# A Minibinder on Type III Pantothenate Kinase

The surface covered here is a mostly nonpolar groove with charged residues around it. On one side runs a target helix carrying L181, M182, D183, L185, W186, I188 and Y189, with K178 and Y179 in the loop just before it. On the other side lie the loop residues K21 to V26 and the stretch from V44 to D47. The target is type III pantothenate kinase from Oscillospiraceae, an enzyme that catalyzes the first step of coenzyme A synthesis.

Target sequence: MQRGPPLNFMMEKALARLLGKPPMVVGPGVRTGLNIRLAVQSQVGADIVADAVAALEKFEPPIVTIDMGTATTIGVISEGRNYEGGMLLPGVNVSLEALSRRAAQLPAISLQHPKVLIGKTTEDCMRSGIVYGTAGMLDGVIDRIREQFSGRTLSVVATGGNAPVIVKYCRNKIVYDKYLLMDGLWAIYQKNK

The binder is a 63-residue minibinder. Its helix 1 lays F13, F16, L17 and L20 against the target, a loop presents F25 and L26, and helix 2 adds T34, Q37, F38, E40 and R41.

Starting design: MSEEEKYKEFEEFKEFLMRLYKAGFLTLEQVIETLEQFLERIGDPELMAWFFANFGDGSLFRR

Structure prediction before any mutation:
Amino acid sequence: MQRGPPLNFMMEKALARLLGKPPMVVGPGVRTGLNIRLAVQSQVGADIVADAVAALEKFEPPIVTIDMGTATTIGVISEGRNYEGGMLLPGVNVSLEALSRRAAQLPAISLQHPKVLIGKTTEDCMRSGIVYGTAGMLDGVIDRIREQFSGRTLSVVATGGNAPVIVKYCRNKIVYDKYLLMDGLWAIYQKNK
Amino acid sequence: MSEEEKYKEFEEFKEFLMRLYKAGFLTLEQVIETLEQFLERIGDPELMAWFFANFGDGSLFRR
């Protein structure tokens, strides 16, 4: 969710203060239609905002977004177009790479559907662990979020290249939308062009 | 939309995404994937072919 501000962003803020002008912001300061309820709005990635914007056009709050890219980013959106915050986790491929790199006898594997739940070979253990483990984690997180909304029905949408493999093993109803990020970025672009 | 208008809109959208990338709010992978998906949704095979022909040498992202 949070990244350190780039140098030119920090320079723009400094110049705006010196000149008495509002900062020129490209990312989360761009018109989005969201009420962002984070402590530091200026450090929110454009992907997080875009996913939320697209989700609000397609689903009814409360909404959980799951973007399974390089990182796994989970966002929570409530009624009134409020972006309540989220969670940030290593992406599935990053996790697989870390596992292979940290243990000398573990092979590099690609994300694939596991053959079995309880592995008996190294590759089966790795594949099962990452797929069922990630699916279980997503289910646990969704269940906890649902409790914060008094058991209301959540709209849960997933995007990102790794999502189709993972969401198949989740127990919660999760809609896969390949184009979520693109649709959100396009909507924001249209509002600000 | 004319072919010229499609090219212009693609370039403007690409520049918007590149500004977000340079500011640290998107990764380059996200920019490339978004543009690829945008072209899939437009459904213009000539523009898609142009995109893939220019993808590997970096010319798509130079002025």

The structures and the binding outcomes below all come from computation; none has been measured in a laboratory. Each design is compared with the parent, meaning the best design so far, and replaces it only if it ranks better.

## 1. F13E with E29R

Q: Two replacements enter the starting design together. In helix 1, F13 packs on target L185, W186 and Y189, and becomes glutamate. In helix 2, E29 hydrogen-bonds to target T70, and becomes arginine. How does the pair fare?

A: It ranks far worse by the model, and the parent stays. No trustworthy placement emerges for either new side chain, so there are no new contacts to read. A charged group in place of an aromatic one on a nonpolar surface is a likely problem, but this pair cannot say which replacement matters.

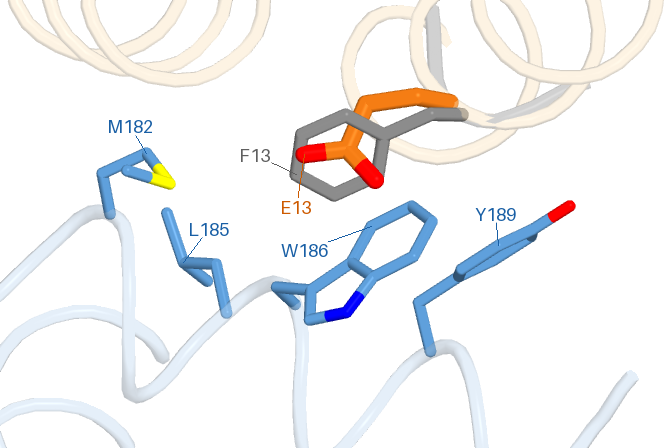
Close-up of F13E laid onto the earlier design's pose, with the old side chain gray, the new one orange and target residues M182, L185, W186 and Y189 blue. Here and below, any dashes link polar atoms that lie close in one sampled model; the text follows the consensus of the predictions, so the two can differ.

## 2. L26E

Q: L26 sits in the binder's loop and packs on target A46, D47 and L185. What happens when this leucine becomes glutamate?

A: The modelled interface deteriorates, and the parent is kept. E26 now sits close to D47, which carries the same negative charge. The pose shifts, and the binder's Q30 loses both its hydrogen bond to D47 and its packing there. Repulsion between the two acids probably contributes.

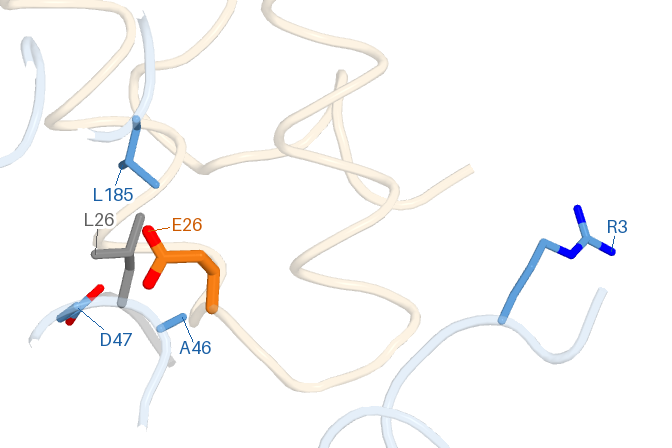
Close-up of L26E with target residues R3, A46, D47 and L185.

## 3. R41K

Q: In helix 2, R41 packs on target Y179 and M182 and forms a salt bridge with D183. Lysine keeps the positive charge but has a different head group. Does the swap matter?

A: Hardly, by the model: the design ranks level with the parent, which stays. K41 keeps the packing on Y179 and M182 and the salt bridge with D183. The pose moves a little, and F25 of the binder no longer packs on A46. The retained charge plausibly explains the similar result.

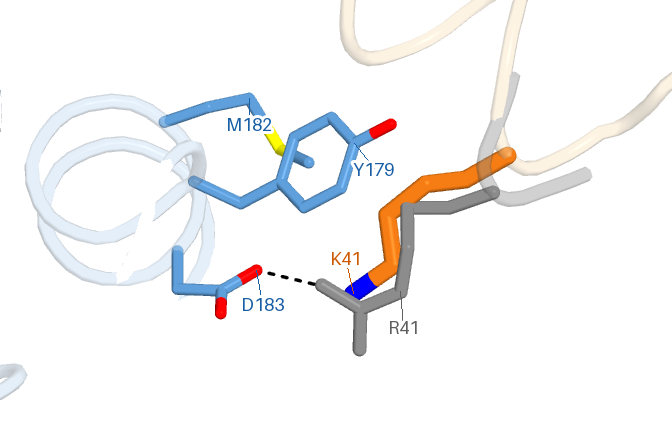
Close-up of R41K with target residues Y179, M182 and D183.

## 4. F13E

Q: Now F13E is made by itself on the same parent, with E29 left in place. F13 still starts out packed on L185, W186 and Y189 of the target. What does the single replacement do?

A: It alone scores far below the parent, which is retained. Once more the model gives no reliable position for E13. The likely reason is that a charged, non-aromatic side chain is a poor substitute for phenylalanine beside a leucine and two aromatic residues. F13E is therefore damaging without E29R, whose own effect remains unknown.

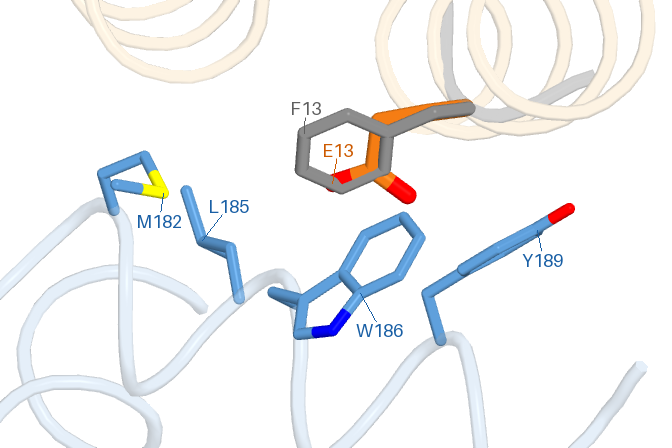
Close-up of F13E laid onto the earlier design's pose, with target residues M182, L185, W186 and Y189.

## 5. F16Y

Q: F16, one turn along helix 1 from F13, packs on target I188 and Y189. Tyrosine keeps the aromatic ring and adds a hydroxyl. Is that a safe exchange?

A: Not according to the model, which ranks it worse; the parent stands. Y16 packs on M24, V25 and Y189 but no longer on I188. The pose shifts too: E9 and E12 of the binder stop packing on Y189, and F25 stops packing on G27. The added polar group may sit poorly in this nonpolar setting.

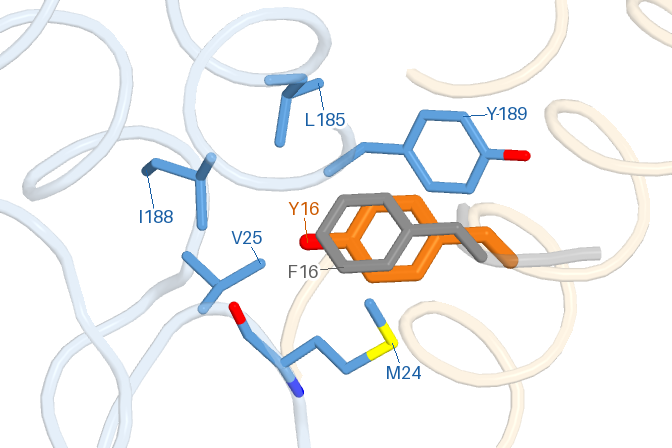
Close-up of F16Y with target residues M24, V25, L185, I188 and Y189.

## 6. F16L with R41H

Q: F16, packed on target I188 and Y189, becomes leucine. At the same time R41, which packs on Y179 and M182 and pairs with D183, becomes histidine. What does the model make of the combination?

A: It is far less likely to bind than the parent, by the model, so nothing is carried forward. Neither L16 nor H41 receives a dependable placement. Leucine lacks the aromatic ring, and histidine is a weaker source of positive charge than arginine, so either change could contribute; the pair does not separate them.

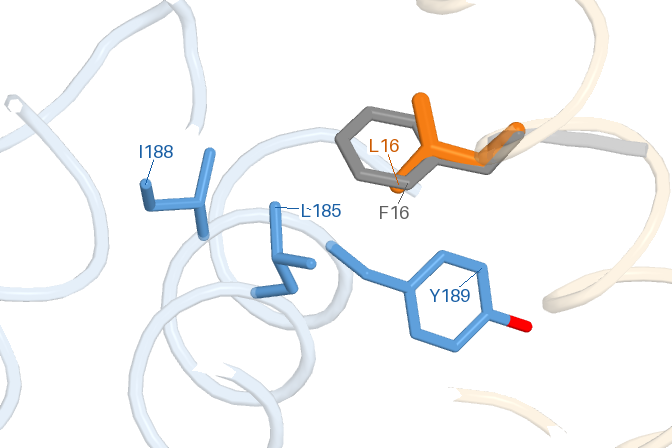
Close-up of F16L laid onto the earlier design's pose, with target residues L185, I188 and Y189.

## 7. F16I with A23V

Q: F16 is replaced again, this time by isoleucine, while A23 near the end of helix 1 becomes valine. F16 touches I188 and Y189; A23 has no steady contact with the target. What follows?

A: The design ranks far worse and the parent remains. I16 keeps Y189 but loses I188, and V23 still makes no steady contact. With the pose shifted, E9 loses its hydrogen bond to Y189 and its packing there, and F25 loses G27. Isoleucine's smaller, non-aromatic side chain may leave the site underfilled, although A23V could share the blame.

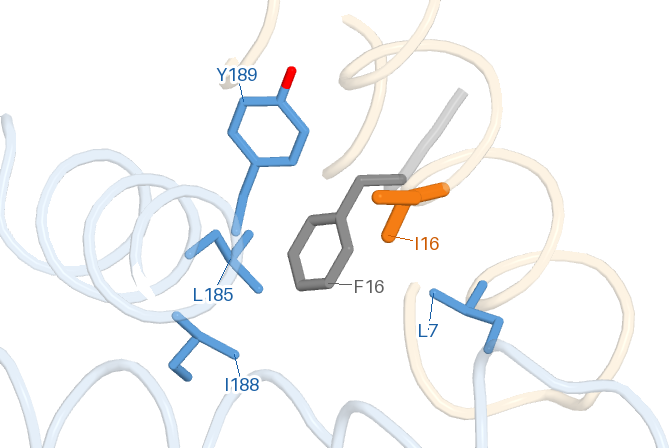
Close-up of F16I with target residues L7, L185, I188 and Y189.

## 8. E12D with R41Q

Q: E12 in helix 1 hydrogen-bonds to target Y189 and packs on it; it becomes aspartate, one carbon shorter. R41, with its packing on Y179 and M182 and its salt bridge to D183, becomes uncharged glutamine. Can the interface absorb both?

A: Apparently so: the two designs are predicted to be about equal, and the parent stays. D12 still packs on Y189 but loses the hydrogen bond. Q41 packs only on M182, without the salt bridge, and F25 loses its packing on A46 as the pose shifts. These contacts may simply add little to the prediction.

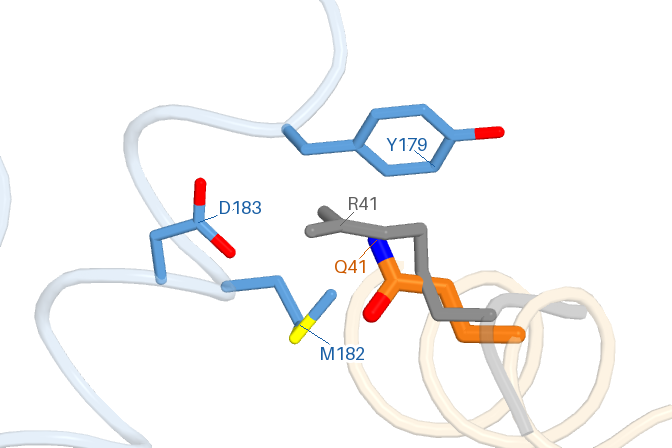
Close-up of R41Q with target residues Y179, M182 and D183.

## 9. T34V

Q: T34 in helix 2 packs on target M182 and L185. Valine is similar in size but has no hydroxyl. Does a more nonpolar side chain help?

A: The model sees no real difference, and the parent is kept. V34 packs on M182 and L185 and adds L181, while a shift in pose costs F25 its packing on G27. The similar size of the two side chains fits a neutral result.

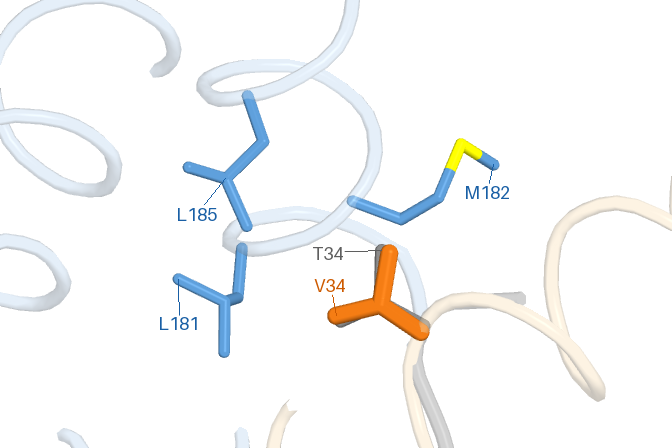
Close-up of T34V with target residues L181, M182 and L185.

## 10. E9A

Q: E9, toward the start of helix 1, looks busy. It packs on target W186 and Y189, hydrogen-bonds to Y189 and forms a salt bridge with K193. Alanine can offer no such polar contacts. What is the result of this replacement?

A: The modelled interface improves, and the E9A design becomes the new parent. A9 makes only a slight contact with W186, and after a shift in pose F25 no longer packs on A46. The listed contacts do not explain the gain, since nearly all the changes are losses.

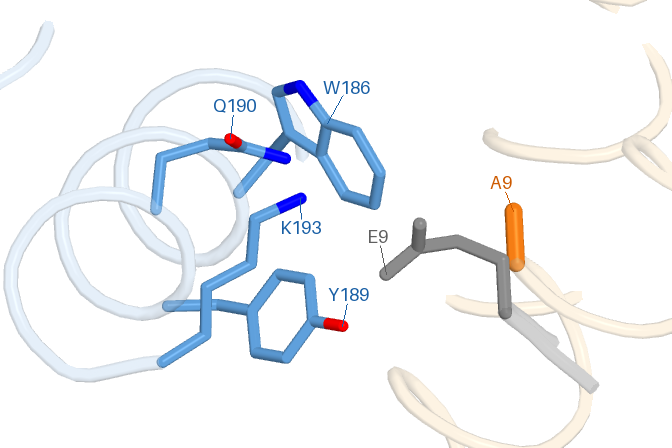
Close-up of E9A with target residues W186, Y189, Q190 and K193.

## 11. F16L with A23G

Q: In the new parent, which carries A9, F16 packs on target V30, I188 and Y189. It becomes leucine while A23, still without steady target contact, becomes glycine. How does this pair compare?

A: It scores far below the parent, which is unchanged. L16 packs on M24, L185 and Y189, and G23 just grazes P23 and M24. Elsewhere F13 gains M182 but loses Y189, E15 gains a salt bridge with K21, M18 gains L15, and L17 loses L185. Leucine again lacks the ring, and glycine may loosen the helix; the two effects remain tangled.

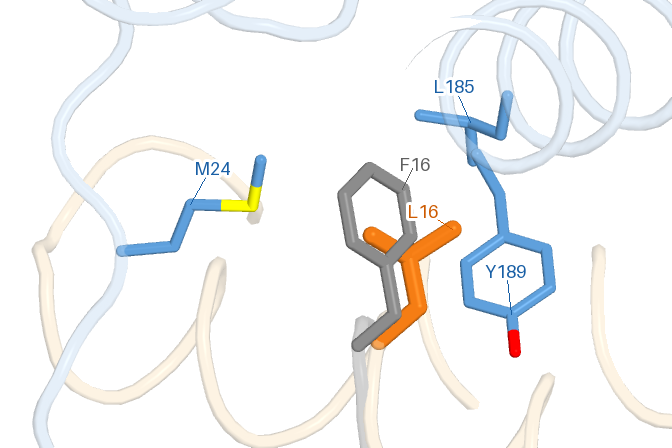
Close-up of F16L, with the old binder laid onto the new pose, and target residues M24, L185 and Y189.

## 12. F13I

Q: F13 packs on target L185, W186 and Y189. Unlike glutamate, isoleucine is nonpolar. Is that enough to hold this position?

A: No, in the model's view: the design ranks far worse, and the parent stays. I13 still packs on W186 and Y189 but drops L185. Being nonpolar does not suffice here, probably because isoleucine is smaller and has no aromatic ring.

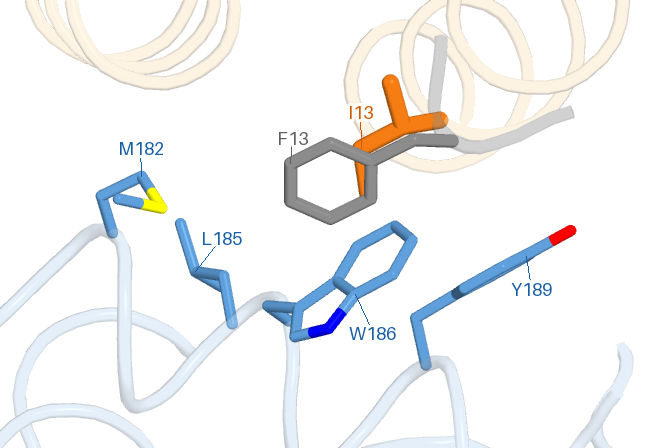
Close-up of F13I with target residues M182, L185, W186 and Y189.

## 13. L26F with E40P

Q: Loop residue L26, packed on target A46, D47 and L185, becomes phenylalanine. In helix 2, E40, which forms a salt bridge with K178 and a hydrogen bond to Y179, becomes proline. What does the model predict?

A: A far less likely binder, so the parent is retained. Neither F26 nor P40 can be placed with confidence. Proline tends to disrupt helices and cannot replace glutamate's charge, which makes it a plausible culprit, but the larger F26 is not cleared.

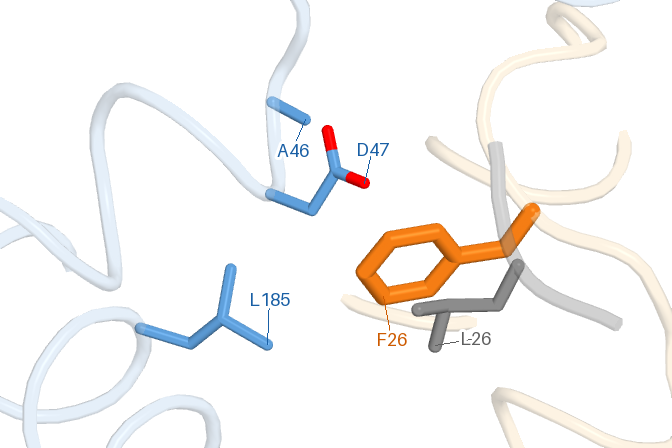
Close-up of L26F with target residues A46, D47 and L185.

## 14. F16M

Q: Methionine is long, flexible and nonpolar. Can it take over from F16, which packs on target V30, I188 and Y189, with no second replacement alongside?

A: The prediction is worse, and the parent holds. M16 packs on Y189 alone. The shifted pose lets L20 pack on A46 and Q30 on L181, yet these gains do not rescue the ranking. The missing aromatic ring is a reasonable explanation.

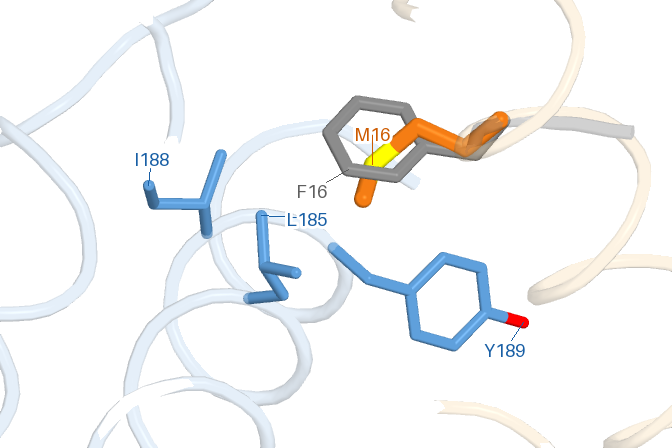
Close-up of F16M, with the old binder laid onto the new pose, and target residues L185, I188 and Y189.

## 15. I32L

Q: I32 lies in helix 2 but has no steady contact with the target. It becomes leucine, a nonpolar residue of the same size. Should the interface notice?

A: It barely does: the design is on a par with the parent, which stays. L32 also makes no steady target contact. A like-for-like swap away from the target gives the model little to respond to.

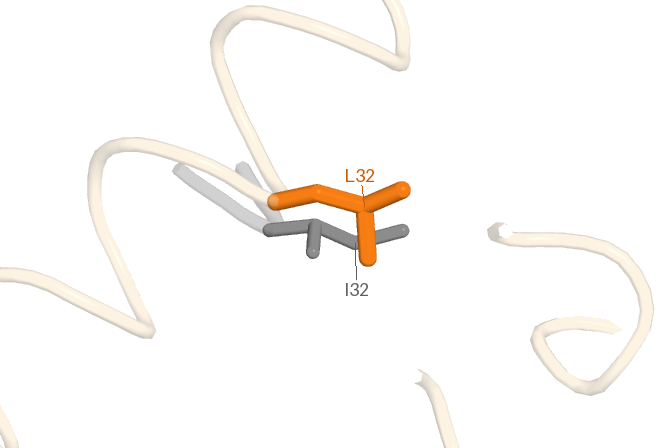
Close-up of I32L, where no target residue is close enough to be drawn.

## 16. K22R with F25Q

Q: K22, near the end of helix 1, has no steady target contact and becomes arginine. Loop residue F25 packs on target G27 and V44 and shares a backbone-backbone hydrogen bond with A46; it becomes glutamine. What comes of the pair?

A: The design ranks better and becomes the parent, now carrying A9, R22 and Q25. R22's side chain hydrogen-bonds to the backbone of K21. Q25 packs on V25, V26 and A46, its side chain hydrogen-bonds to the backbone of V26 and V44, and the backbone bond with A46 remains. L20 also gains A46. Polar side chains meeting exposed backbone may explain the gain, but credit cannot be divided between the two.

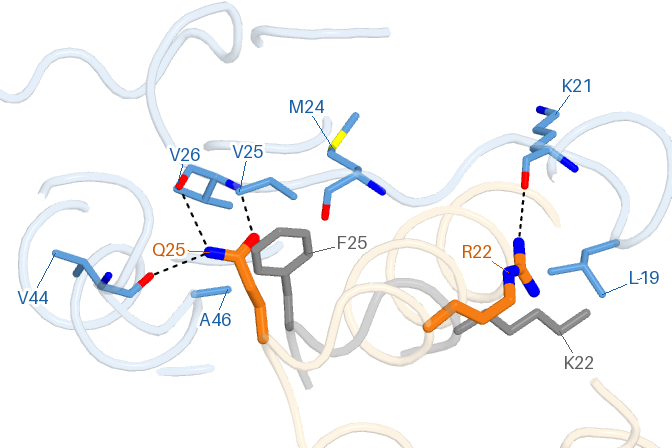
Close-up of F25Q and K22R with target residues L19, K21, M24, V25, V26, V44 and A46.

## 17. Q37A

Q: Q37 in helix 2 packs on target Y179 and M182, and its side chain hydrogen-bonds to the backbone of K178. Alanine removes that bond. How much is it worth?

A: Little, by the model: the result is about even, and the parent stays. A37 still packs on Y179 and M182. The retained packing may be what keeps the prediction steady.

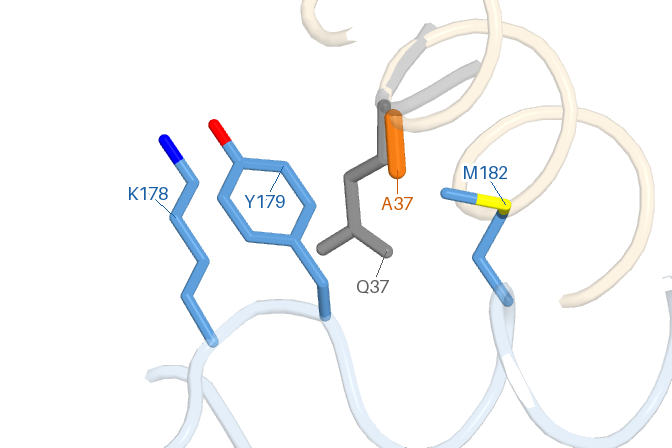
Close-up of Q37A with target residues K178, Y179 and M182.

## 18. L20K

Q: L20 in helix 1 packs on target M24 and A46. Lysine is longer and positively charged. Does it suit this spot?

A: The model ranks it worse, so the parent is not replaced. K20 keeps A46 but loses M24, and the pose shifts. A charged side chain is probably a poor match for these nonpolar neighbors.

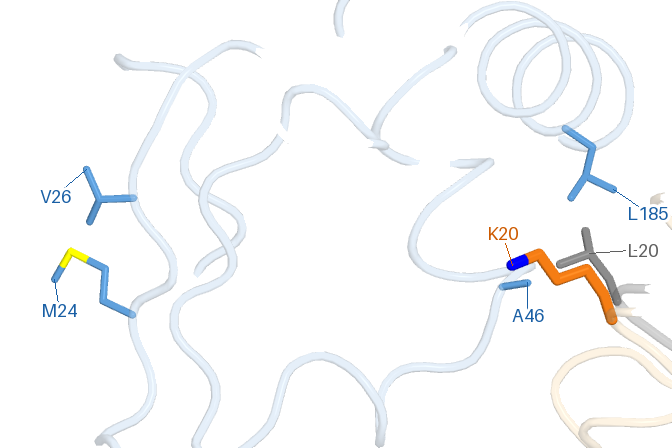
Close-up of L20K with target residues M24, V26, A46 and L185.

## The best design and what this target wants

The best design overall carries E9A, K22R and F25Q, and it ranks better than the starting design by the model.

Final design: MSEEEKYKAFEEFKEFLMRLYRAGQLTLEQVIETLEQFLERIGDPELMAWFFANFGDGSLFRR

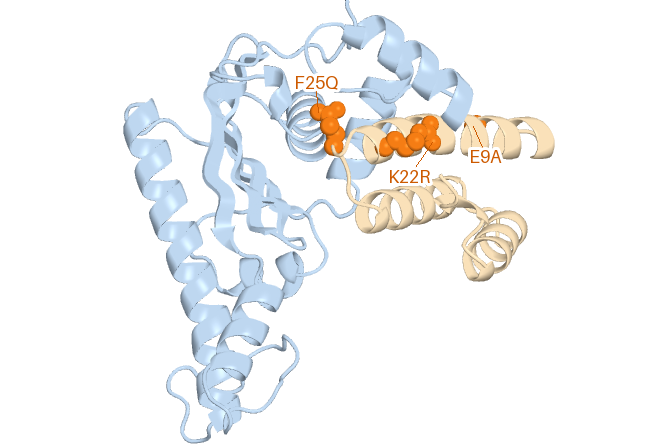
The whole final complex, with the target pale blue, the binder pale orange and the side chains that differ from the start shown as orange spheres.

The predictions favor phenylalanine at two positions on helix 1. At 13, both glutamate and isoleucine are far worse on their own, so the site seems to want a large aromatic side chain against L185, W186 and Y189. At 16, tyrosine and methionine are each worse alone, and leucine and isoleucine are far worse in pairs. Every replacement there with a readable pose loses I188, so a nonpolar ring looks best.

Leucine is favored at 20 and 26. Lysine at 20 weakens the prediction, as does glutamate at 26, where D47 makes a negative charge a poor choice. Phenylalanine at 26 and proline at 40 were tried only together, so neither is settled, though proline inside a helix is a general risk.

Around the K21 to A46 edge, side chains that can hydrogen-bond to exposed backbone look promising, as with R22 and Q25, though only as a pair. Position 9 does not need its glutamate, despite the contacts it makes. Positions 34 and 37 tolerate the single replacements tried, and 41 accepts lysine; glutamine there is also neutral alongside E12D. The broad lesson is to protect the nonpolar core first, keep charge out of it, and not to assume that every polar contact earns its place.